Redesigning a minibinder for a MaoC-like domain

The target is a MaoC-like domain-containing protein from a Rhodobiaceae bacterium.

Target sequence: MNYKIGQKLDKWTFLVKQEYLVTWSQVLNDPNPIHLDNKKVEELGLGNKCINQGPANIAYILNCISSNFPEYQLIKINNKLNGNVFSDDRVSVEGQISDIEKKNDYLILSLFLDLHTQNQNNVLSSNAVIRLPNR

Starting binder: QSLVEPAFQFIDVLKQAADEREEEGEEEDEESEEASAFALRFASLLRERIQNGEELTKEVLVEIFKEANGSNPSDIAKIFFFALLQR

Predicted starting complex, target first:
């Protein structure tokens, strides 16, 4: 594969459903009502839908990466969370290659990724460094 | 359609992340030790379920995750597990 700096990744999308937030609360052992009770979210002035878990938002970034590079190994990821993903949102993750370092046995790619929803831009920005097998 | 291969890939990713923290010359810290222990527990429980003839569903994977983790799952384990379940 011939990768280029600035090359865009294939977009990854996902429809967030409330039942997933319930599962995430069980997995996280975290019964915080902002994930489970939209009235609590309203009381706190954070919106009118349940708020998705932060780790799940980062996982959308990883799924964009894995869909484009199935054999990737994550070296490093830095995330800036600027907003919330809400129940019923349509998540879109877009990205591009920001740097390429070619080694004998593997490639190192630096990626910039951005998560947005139908209502919000730049909900999550990520810089990832991944390793790919050569060829 | 089977979750078996993705579940083993998840285990491999966790083991590799723990190994890389050790290679960077950091002393083992509590989080690195927990990540390695979680990977081993998850793998053991996954193999046991498969040996017992259980079908691997997302619900079964959630059960394994809860049993493999202590009271507080590590952030890395959570993120990769969410990625597995969202595939």
């Amino acid at each position: 594969m011939n990768y280029k700096i600035g090359q865009k990744l294939d977009k990854w999308t996902f429809l967030v459903k409330q039942e997933y937030l319930v599962t995430w609360s069980q997995v996280l052992n975290d019964p915080n009502p902002i994930h489970l009770d939209n009235k609590k979210v309203e009381e706190l002035g954070l919106g009118n839908k349940c708020i998705n878990q932060g780790p799940a938002n980062i996982a959308y970034i990883l799924n964009c990466i894995s869909s484009n590079f199935p054999e990737y190994q994550l070296i490093k990821i830095n995330n800036k969370l600027n907003g919330n993903v809400f129940s019923d949102d349509r998540v879109s993750v877009e990205g591009q290659i920001s740097d390429i370092e070619k080694k004998n046995d593997y490639l190192i790619l630096s990626l910039f990724l951005d998560l947005h929803t139908q209502n919000q831009n730049n909900v999550l920005s990520s810089n990832a460094v991944i390793r790919l097998p050569n060829r | 359609q089977s979750l078996v291969e993705p579940a083993f890939q998840f285990i491999d990713v966790l083991k590799q992340a723990a190994d890389e923290r050790e290679e960077e010359g950091e002393e083992e810290d509590e989080e690195s030790e927990e990540a390695s222990a979680f990977a081993l527990r998850f793998a053991s429980l996954l193999r046991e379920r498969i040996q017992n003839g259980e079908e691997l569903t997302k619900e079964v994977l959630v059960e394994i995750f809860k049993e493999a983790n202590g009271s507080n799952p590590s952030d890395i384990a959570k993120i990769f597990f969410f990625a597995l379940l969202q595939r």

All structures and effects of replacements here are inferred from computed predictions, not measured.

1. What happens with methionine in place of Gln16, histidine in place of Lys66 and methionine in place of Gln86? In the starting binder, which is the template until a mutant outranks it, Gln16 touches the target's Gln73, Lys66 its Gln26, and Gln86 its Phe14, Trp24 and Tyr60. Result: The set is predicted to be neutral, and the template stays. His66 hydrogen-bonds to the backbone of target Gln26, but Met86 loses Phe14 and the binder's Ala83 loses its hydrogen bond to target Asn63. Gains and losses may cancel.

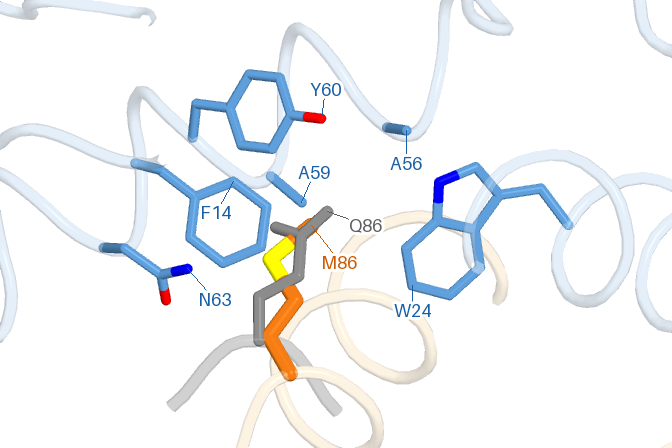
Methionine (orange) in place of Gln86 (gray), with target residues including Phe14, Trp24 and Tyr60 in blue. In every panel, a dashed line is a polar contact in that particular model; only those that persist from model to model count as bonds in the text.

2. What does serine do in place of Ala83? This alanine, on the binder's fourth helix, hydrogen-bonds through its backbone to target Asn63. Result: The mutant ranks lower, and its position on the target becomes uncertain. Serine could make the same backbone bond, so the cause may be its polar hydroxyl or its weaker preference for helices.

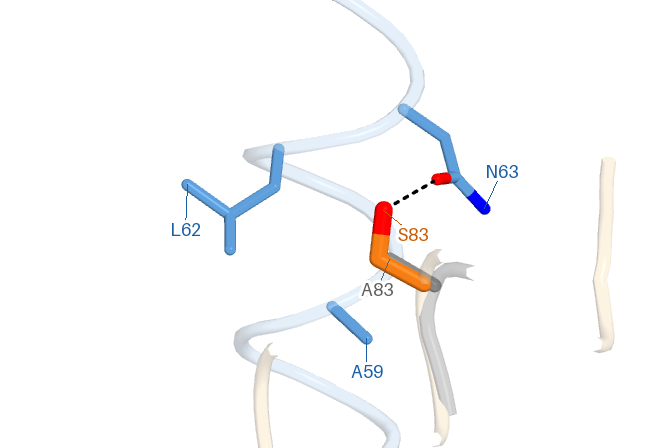
Serine in place of Ala83, beside target Ala59, Leu62 and Asn63.

3. How does methionine fare in place of Phe65, a third-helix residue resting on target Val27? Result: It is predicted to destabilize the complex, and no reliable arrangement emerges. A flexible chain may cover the valine, or support the binder's fold, less well than a rigid ring.

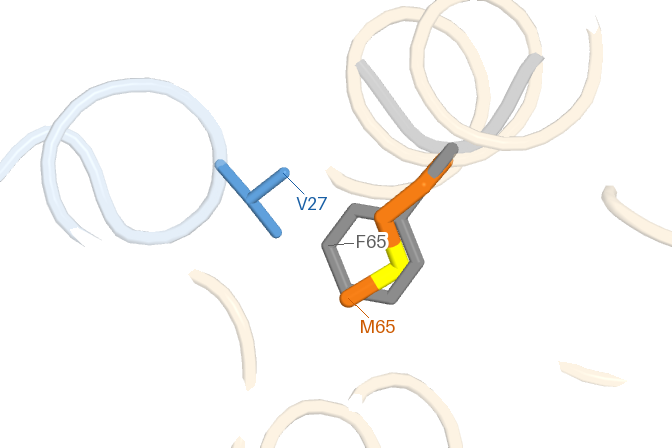
Methionine in place of Phe65, next to target Val27.

4. What about arginine in place of Lys78, tyrosine in place of Phe81 and methionine in place of Phe82? On the fourth helix, Lys78 meets target Leu28, Phe81 meets target Val27, and Phe82 touches both, along with the target's Trp24, Pro55 and Ala56. Result: The mutant is inferior by the score. With no dependable model of the complex, the loss cannot be traced to any one replacement.

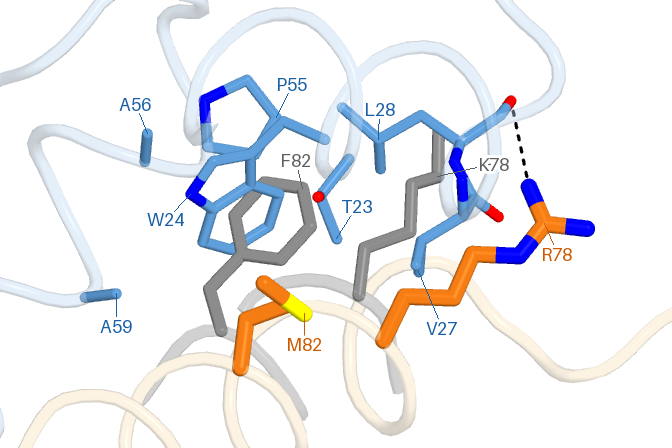
Methionine in place of Phe82 and arginine in place of Lys78, near target Trp24, Val27 and Leu28.

5. What is the effect of leucine in place of Phe81, whose ring lies against target Val27? Result: It is predicted to impair binding, and the binder cannot be placed with confidence. Leucine is also nonpolar, so the ring's size or shape probably matters.

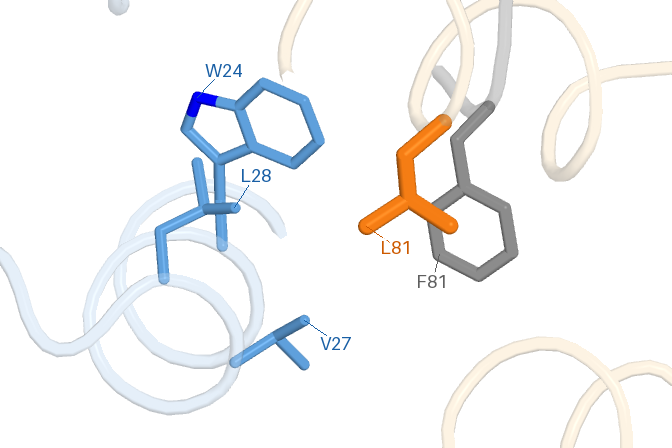
Leucine in place of Phe81, with target Trp24, Val27 and Leu28.

6. What follows from leucine in place of Gln16, glutamine in place of Glu20 and methionine in place of Ile79? On the first helix, Gln16 touches target Gln73 and Glu20 hydrogen-bonds to it, while Ile79, on the fourth, nestles among target Pro55, Ile58, Ala59 and Leu62. Result: The combination is predicted to be deleterious, leaving the docking unresolved. A poorer fit at position 79 is plausible, though untested on its own here.

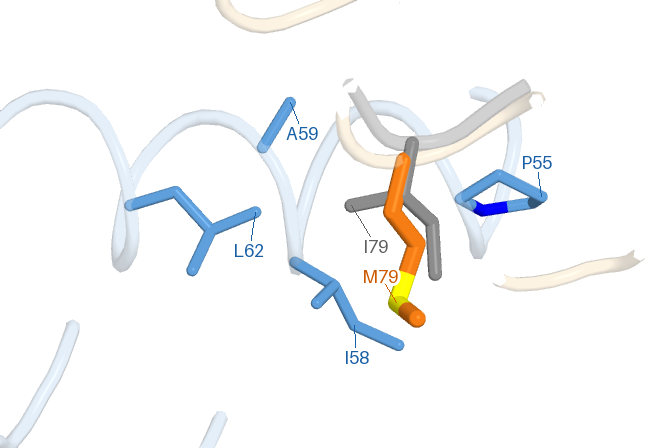
Methionine in place of Ile79, among target Pro55, Ile58, Ala59 and Leu62.

7. And valine in place of Ile79, facing the same nonpolar patch? Result: This mutant ranks below the template and yields no trustworthy complex. Valine keeps isoleucine's branching but is a carbon shorter, so it may underfill the patch.

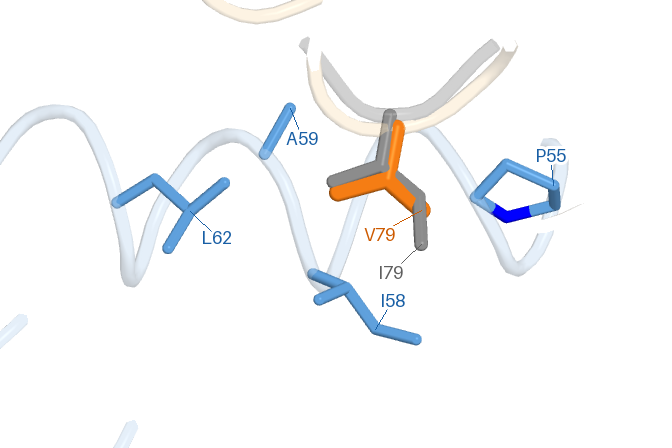
Valine in place of Ile79, facing target Pro55, Ile58, Ala59 and Leu62.

8. What does isoleucine do in place of Phe82, which contacts target Trp24, Val27, Leu28, Pro55 and Ala56? Result: It is predicted to stabilize the complex greatly, and this mutant becomes the template. Ile82 trades Pro55 for target Ala59 and keeps the other partners. The binder's Gln86 now also touches Ala59 and hydrogen-bonds to target Asn63 and the backbone of target Ala56. A more compact hydrophobic side chain probably lets the fourth helix seat better.

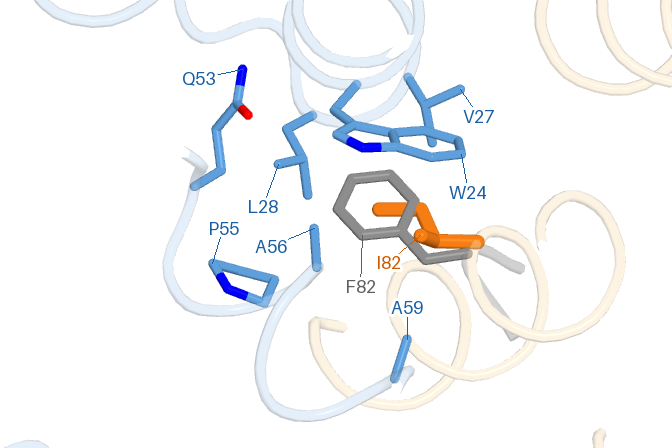
Isoleucine in place of Phe82, with target Trp24, Val27, Leu28, Ala56 and Ala59.

9. What comes of aspartate in place of Glu20, alanine in place of Phe80 and methionine in place of Ile82? Glu20 hydrogen-bonds to target Gln73, Phe80 covers target Leu62 and Leu74, and Ile82 holds the contacts just described. Result: The mutant ranks far lower. Asp20 only grazes Gln73, Ala80 makes no lasting contact, Met82 loses target Val27 and Ala59, and the binder's Gln86 gives up its new hydrogen bonds. Shorter reach and lost hydrophobic packing may both contribute.

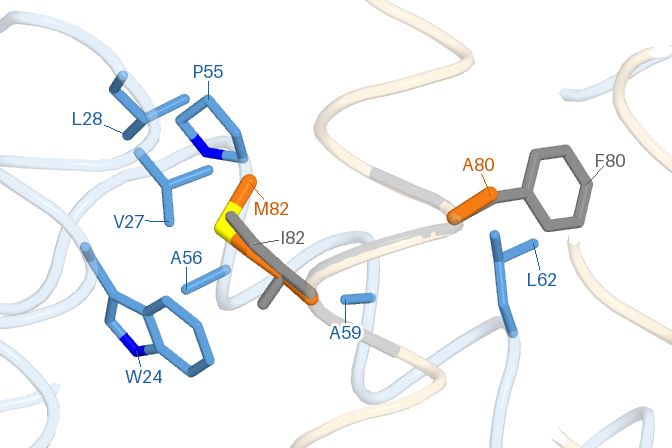
Methionine in place of Ile82 and alanine in place of Phe80, near target Trp24, Leu28 and Leu62.

10. How does glutamine fare in place of Lys78, which leans on target Leu28? Result: The replacement is predicted to be neutral and is not kept. Gln78 still touches Leu28, although the binder's Lys66 parts from target Gln26. The positive charge at position 78 seems dispensable.

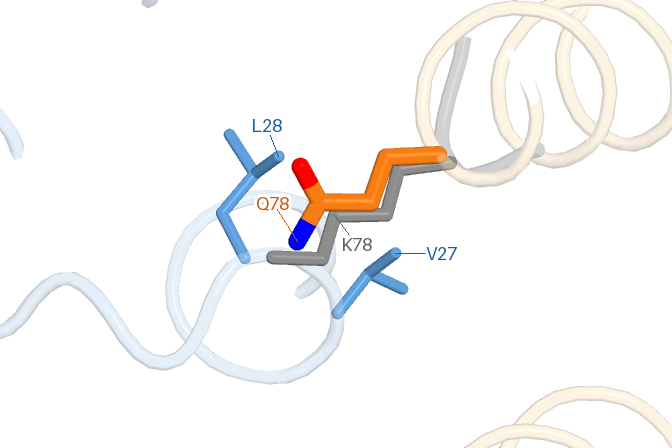
Glutamine in place of Lys78, beside target Val27 and Leu28.

11. What about aspartate in place of Ala83, which now touches target Ala59 as well as bonding to Asn63? Result: It is predicted to impair binding severely, and the partners find no convincing fit. A charged group is probably costly so near a nonpolar surface, and the earlier serine also suggests that polarity is unwelcome.

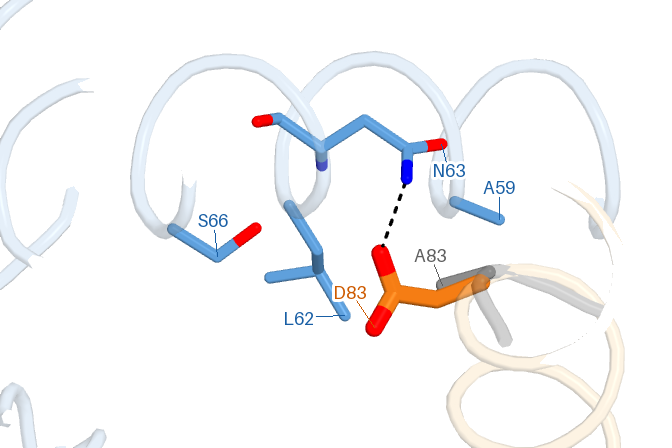
Aspartate in place of Ala83, with target Ala59, Leu62, Asn63 and Ser66.

12. What happens with methionine in place of both Ile79 and Phe80, and isoleucine in place of Gln86? Together Ile79 and Phe80 cover target Pro55, Ile58, Ala59, Leu62 and Leu74, while Gln86 lies against the target's aromatic Phe14, Trp24 and Tyr60 and bonds to its Ala56 and Asn63. Result: By the score, the mutant is inferior. Met80 keeps its partners, but Met79 loses Ala59 and Leu62, and Ile86 cannot make side-chain hydrogen bonds. These losses may outweigh a new salt bridge from binder Glu20 to target Arg131.

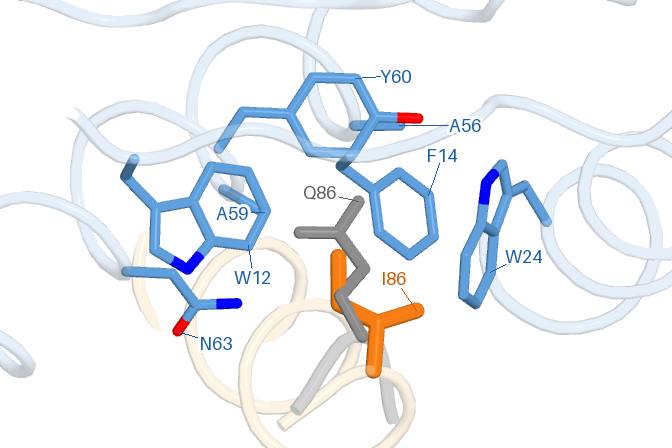
Isoleucine in place of Gln86, near target Phe14, Trp24, Tyr60 and Asn63.

13. What is the effect of methionine in place of Phe65, tryptophan in place of Ala83 and leucine in place of Gln86? Phe65 rests on target Val27, and the other two each contact target Ala59 and Asn63. Result: The set is predicted to be strongly deleterious. Met65 keeps Val27 and Trp83 reaches target Leu62, but positions 83 and 86 no longer hydrogen-bond to Asn63. The binder's Ile79 also loses Ala59 and its Ile82 loses Val27, perhaps because the bulky tryptophan displaces the helix.

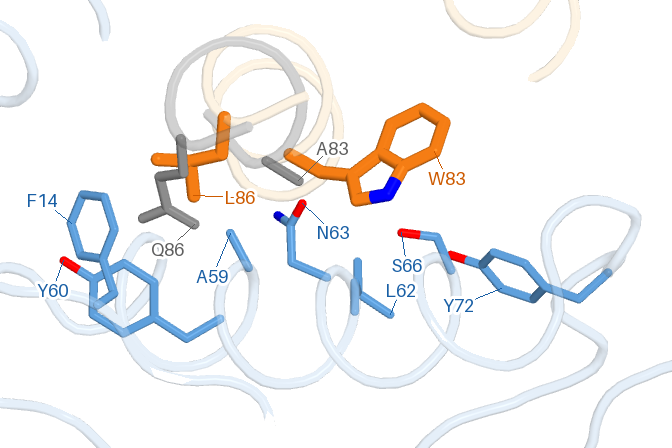
Leucine in place of Gln86 and tryptophan in place of Ala83, with target Phe14, Tyr60, Leu62 and Asn63.

14. What about phenylalanine in place of Val62, tyrosine in place of Phe65 and glutamate in place of Leu85? Val62 just brushes target Thr23, Phe65 touches target Val27, and Leu85 lies on target Trp24. Result: The mutant ranks far below the template, with no well-defined binding geometry. Crowding along the third helix or a charge against the tryptophan could be responsible.

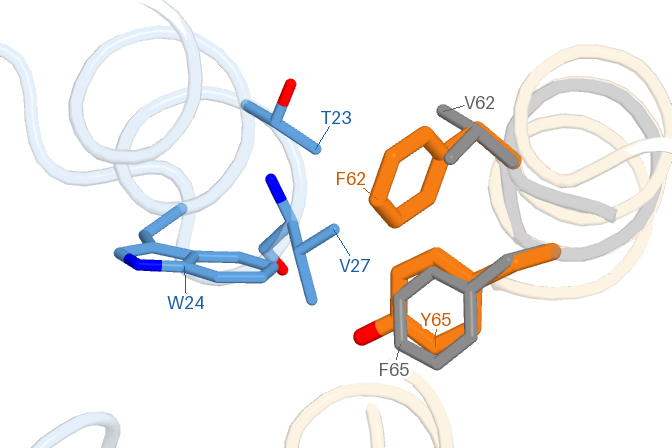
Tyrosine in place of Phe65 and phenylalanine in place of Val62, overlaid on the template's pose near target Thr23, Trp24 and Val27.

15. What follows from isoleucine in place of Leu56, glutamine in place of Lys78 and serine in place of Gln86? Leu56 sits in a binder loop without a regular target partner, Lys78 touches target Leu28, and Gln86 makes its hydrogen bonds beside the target's aromatic patch. Result: The trio is predicted to improve binding and is carried into the template. Ile56 stays off the interface, Gln78 keeps Leu28, and Ser86 retains only target Phe14 and Tyr60. On the first helix, binder Glu23 gains a salt bridge to target Arg131 as Glu20 loses its bond to target Gln73. These mixed changes do not clearly explain the gain.

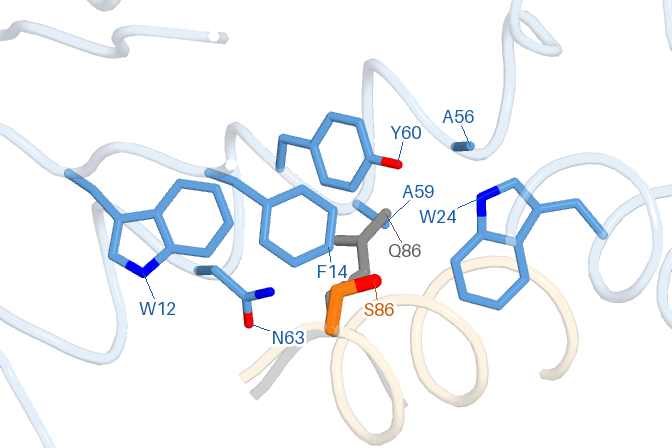
Serine in place of Gln86, with target Phe14, Trp24, Tyr60 and Asn63.

16. What comes of leucine in place of Glu20, alanine in place of Glu34 and phenylalanine in place of Leu84? Glu20 now touches target Ile75 and pairs with target Arg131, while the other two have no consistent target contact. Result: This mutant is superior by the score and takes over as the template. Leu20 lies across target Gln73, Ile75 and Arg131, and binder Ile79 picks up target Leu62 again. Nonpolar packing may serve better than an exposed salt bridge, though Ala34 and Phe84, still off the interface, could help through the binder's fold.

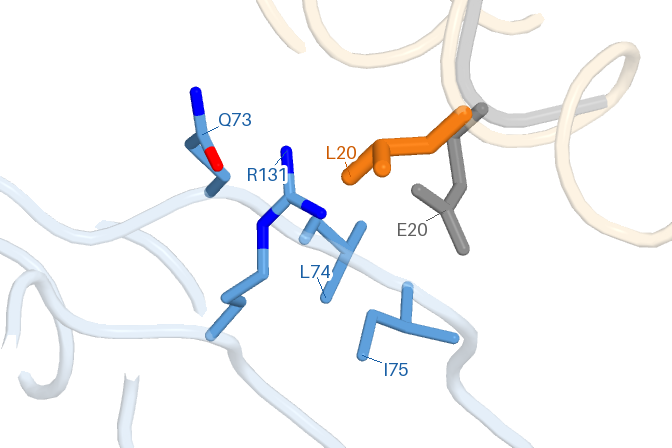
Leucine in place of Glu20, beside target Gln73, Leu74, Ile75 and Arg131.

17. What does tyrosine alone do in place of Phe81, the ring beside target Val27? Result: It is predicted to destabilize the complex sharply, and the binder's placement becomes unreliable. The only addition is a hydroxyl, which may lack either room or a hydrogen-bonding partner.

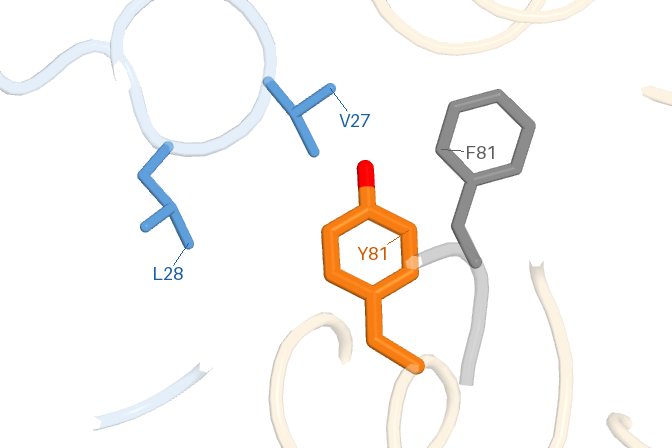
Tyrosine in place of Phe81, superimposed on the template's pose by target Val27 and Leu28.

18. How does the binder fare with glutamate in place of Ala17, asparagine in place of Gln78 and histidine in place of Leu85? Ala17 skims target Leu74, Gln78 meets target Leu28, and Leu85 covers target Trp24. Result: It ranks much lower, and no credible complex is modelled. All three replacements put more polar or shorter side chains near hydrophobic target residues, a possible shared cause.

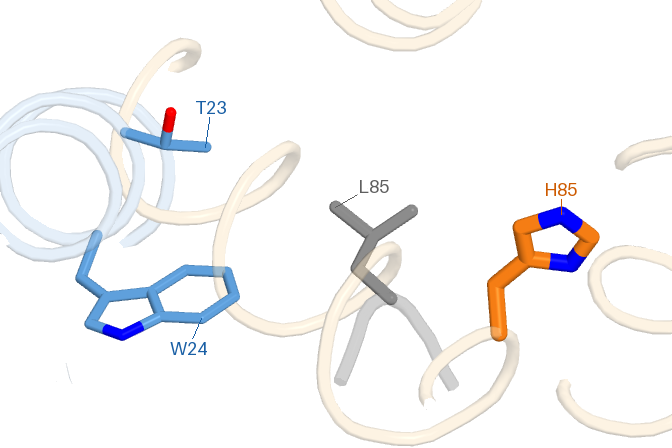
Histidine in place of Leu85, drawn in the template's pose with target Thr23 and Trp24.

19. What happens with arginine in place of Ile79, valine in place of Phe81 and threonine in place of Ser86? Ile79 fills the patch around target Ile58, Phe81 touches target Val27, and Ser86 meets target Phe14 and Tyr60. Result: The combination is predicted to be highly deleterious, with the binder's orientation left in doubt. A charge in the nonpolar patch and the missing ring are both plausible causes.

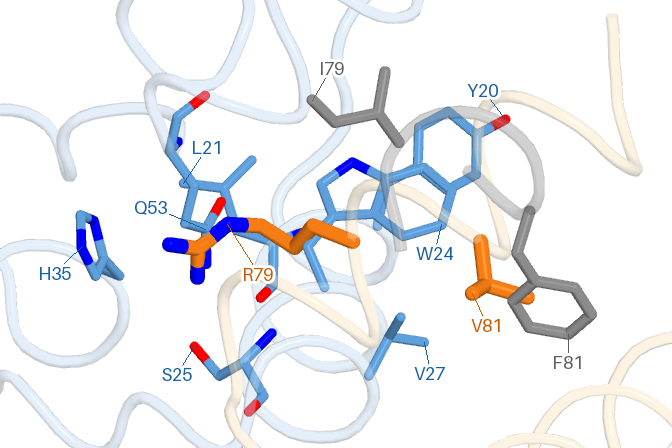
Arginine in place of Ile79 and valine in place of Phe81, overlaid on the template's pose near target Trp24, Val27 and Gln53.

The best design overall is mutant 16, which ranks far above the starting binder. It carries the replacements Leu20, Ala34, Ile56, Gln78, Ile82, Phe84 and Ser86.

Final sequence: QSLVEPAFQFIDVLKQAADLREEEGEEEDEESEAASAFALRFASLLRERIQNGEEITKEVLVEIFKEANGSNPSDIAQIFFIAFLSR

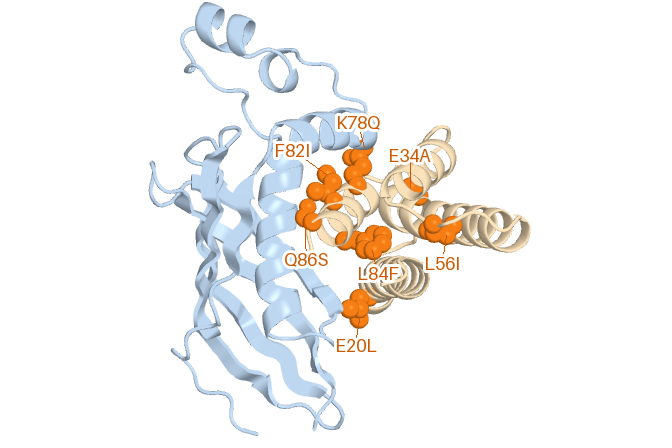
The final complex, with the target pale blue, the binder pale orange and the side chains that differ from the start as orange spheres.

The predictions favor a binder whose fourth helix lays closely fitted nonpolar side chains against the target's helices. The clearest preference is isoleucine over phenylalanine at position 82, facing target Trp24, Val27, Leu28, Ala56 and Ala59. Position 79 does best with isoleucine against target Pro55, Ile58, Ala59 and Leu62, position 83 with a small alanine beside target Asn63, and positions 65 and 81 with phenylalanine on target Val27.

Less certain, because they were changed only in groups, are the preferences for binder Phe80 on target Leu62 and Leu74, Leu85 on target Trp24, and Leu20 near target Ile75, where binder Glu23 supplies a salt bridge to target Arg131. Position 86 holds a polar glutamine or serine in every template, and position 78 accepts lysine or glutamine.

The predictions argue against polar or charged side chains at position 83, and probably bulky ones too. They also disfavor seemingly conservative replacements at the main hydrophobic contacts, such as valine at 79, methionine at 65, and leucine or tyrosine at 81. On this surface, shape appears to matter as much as hydrophobicity.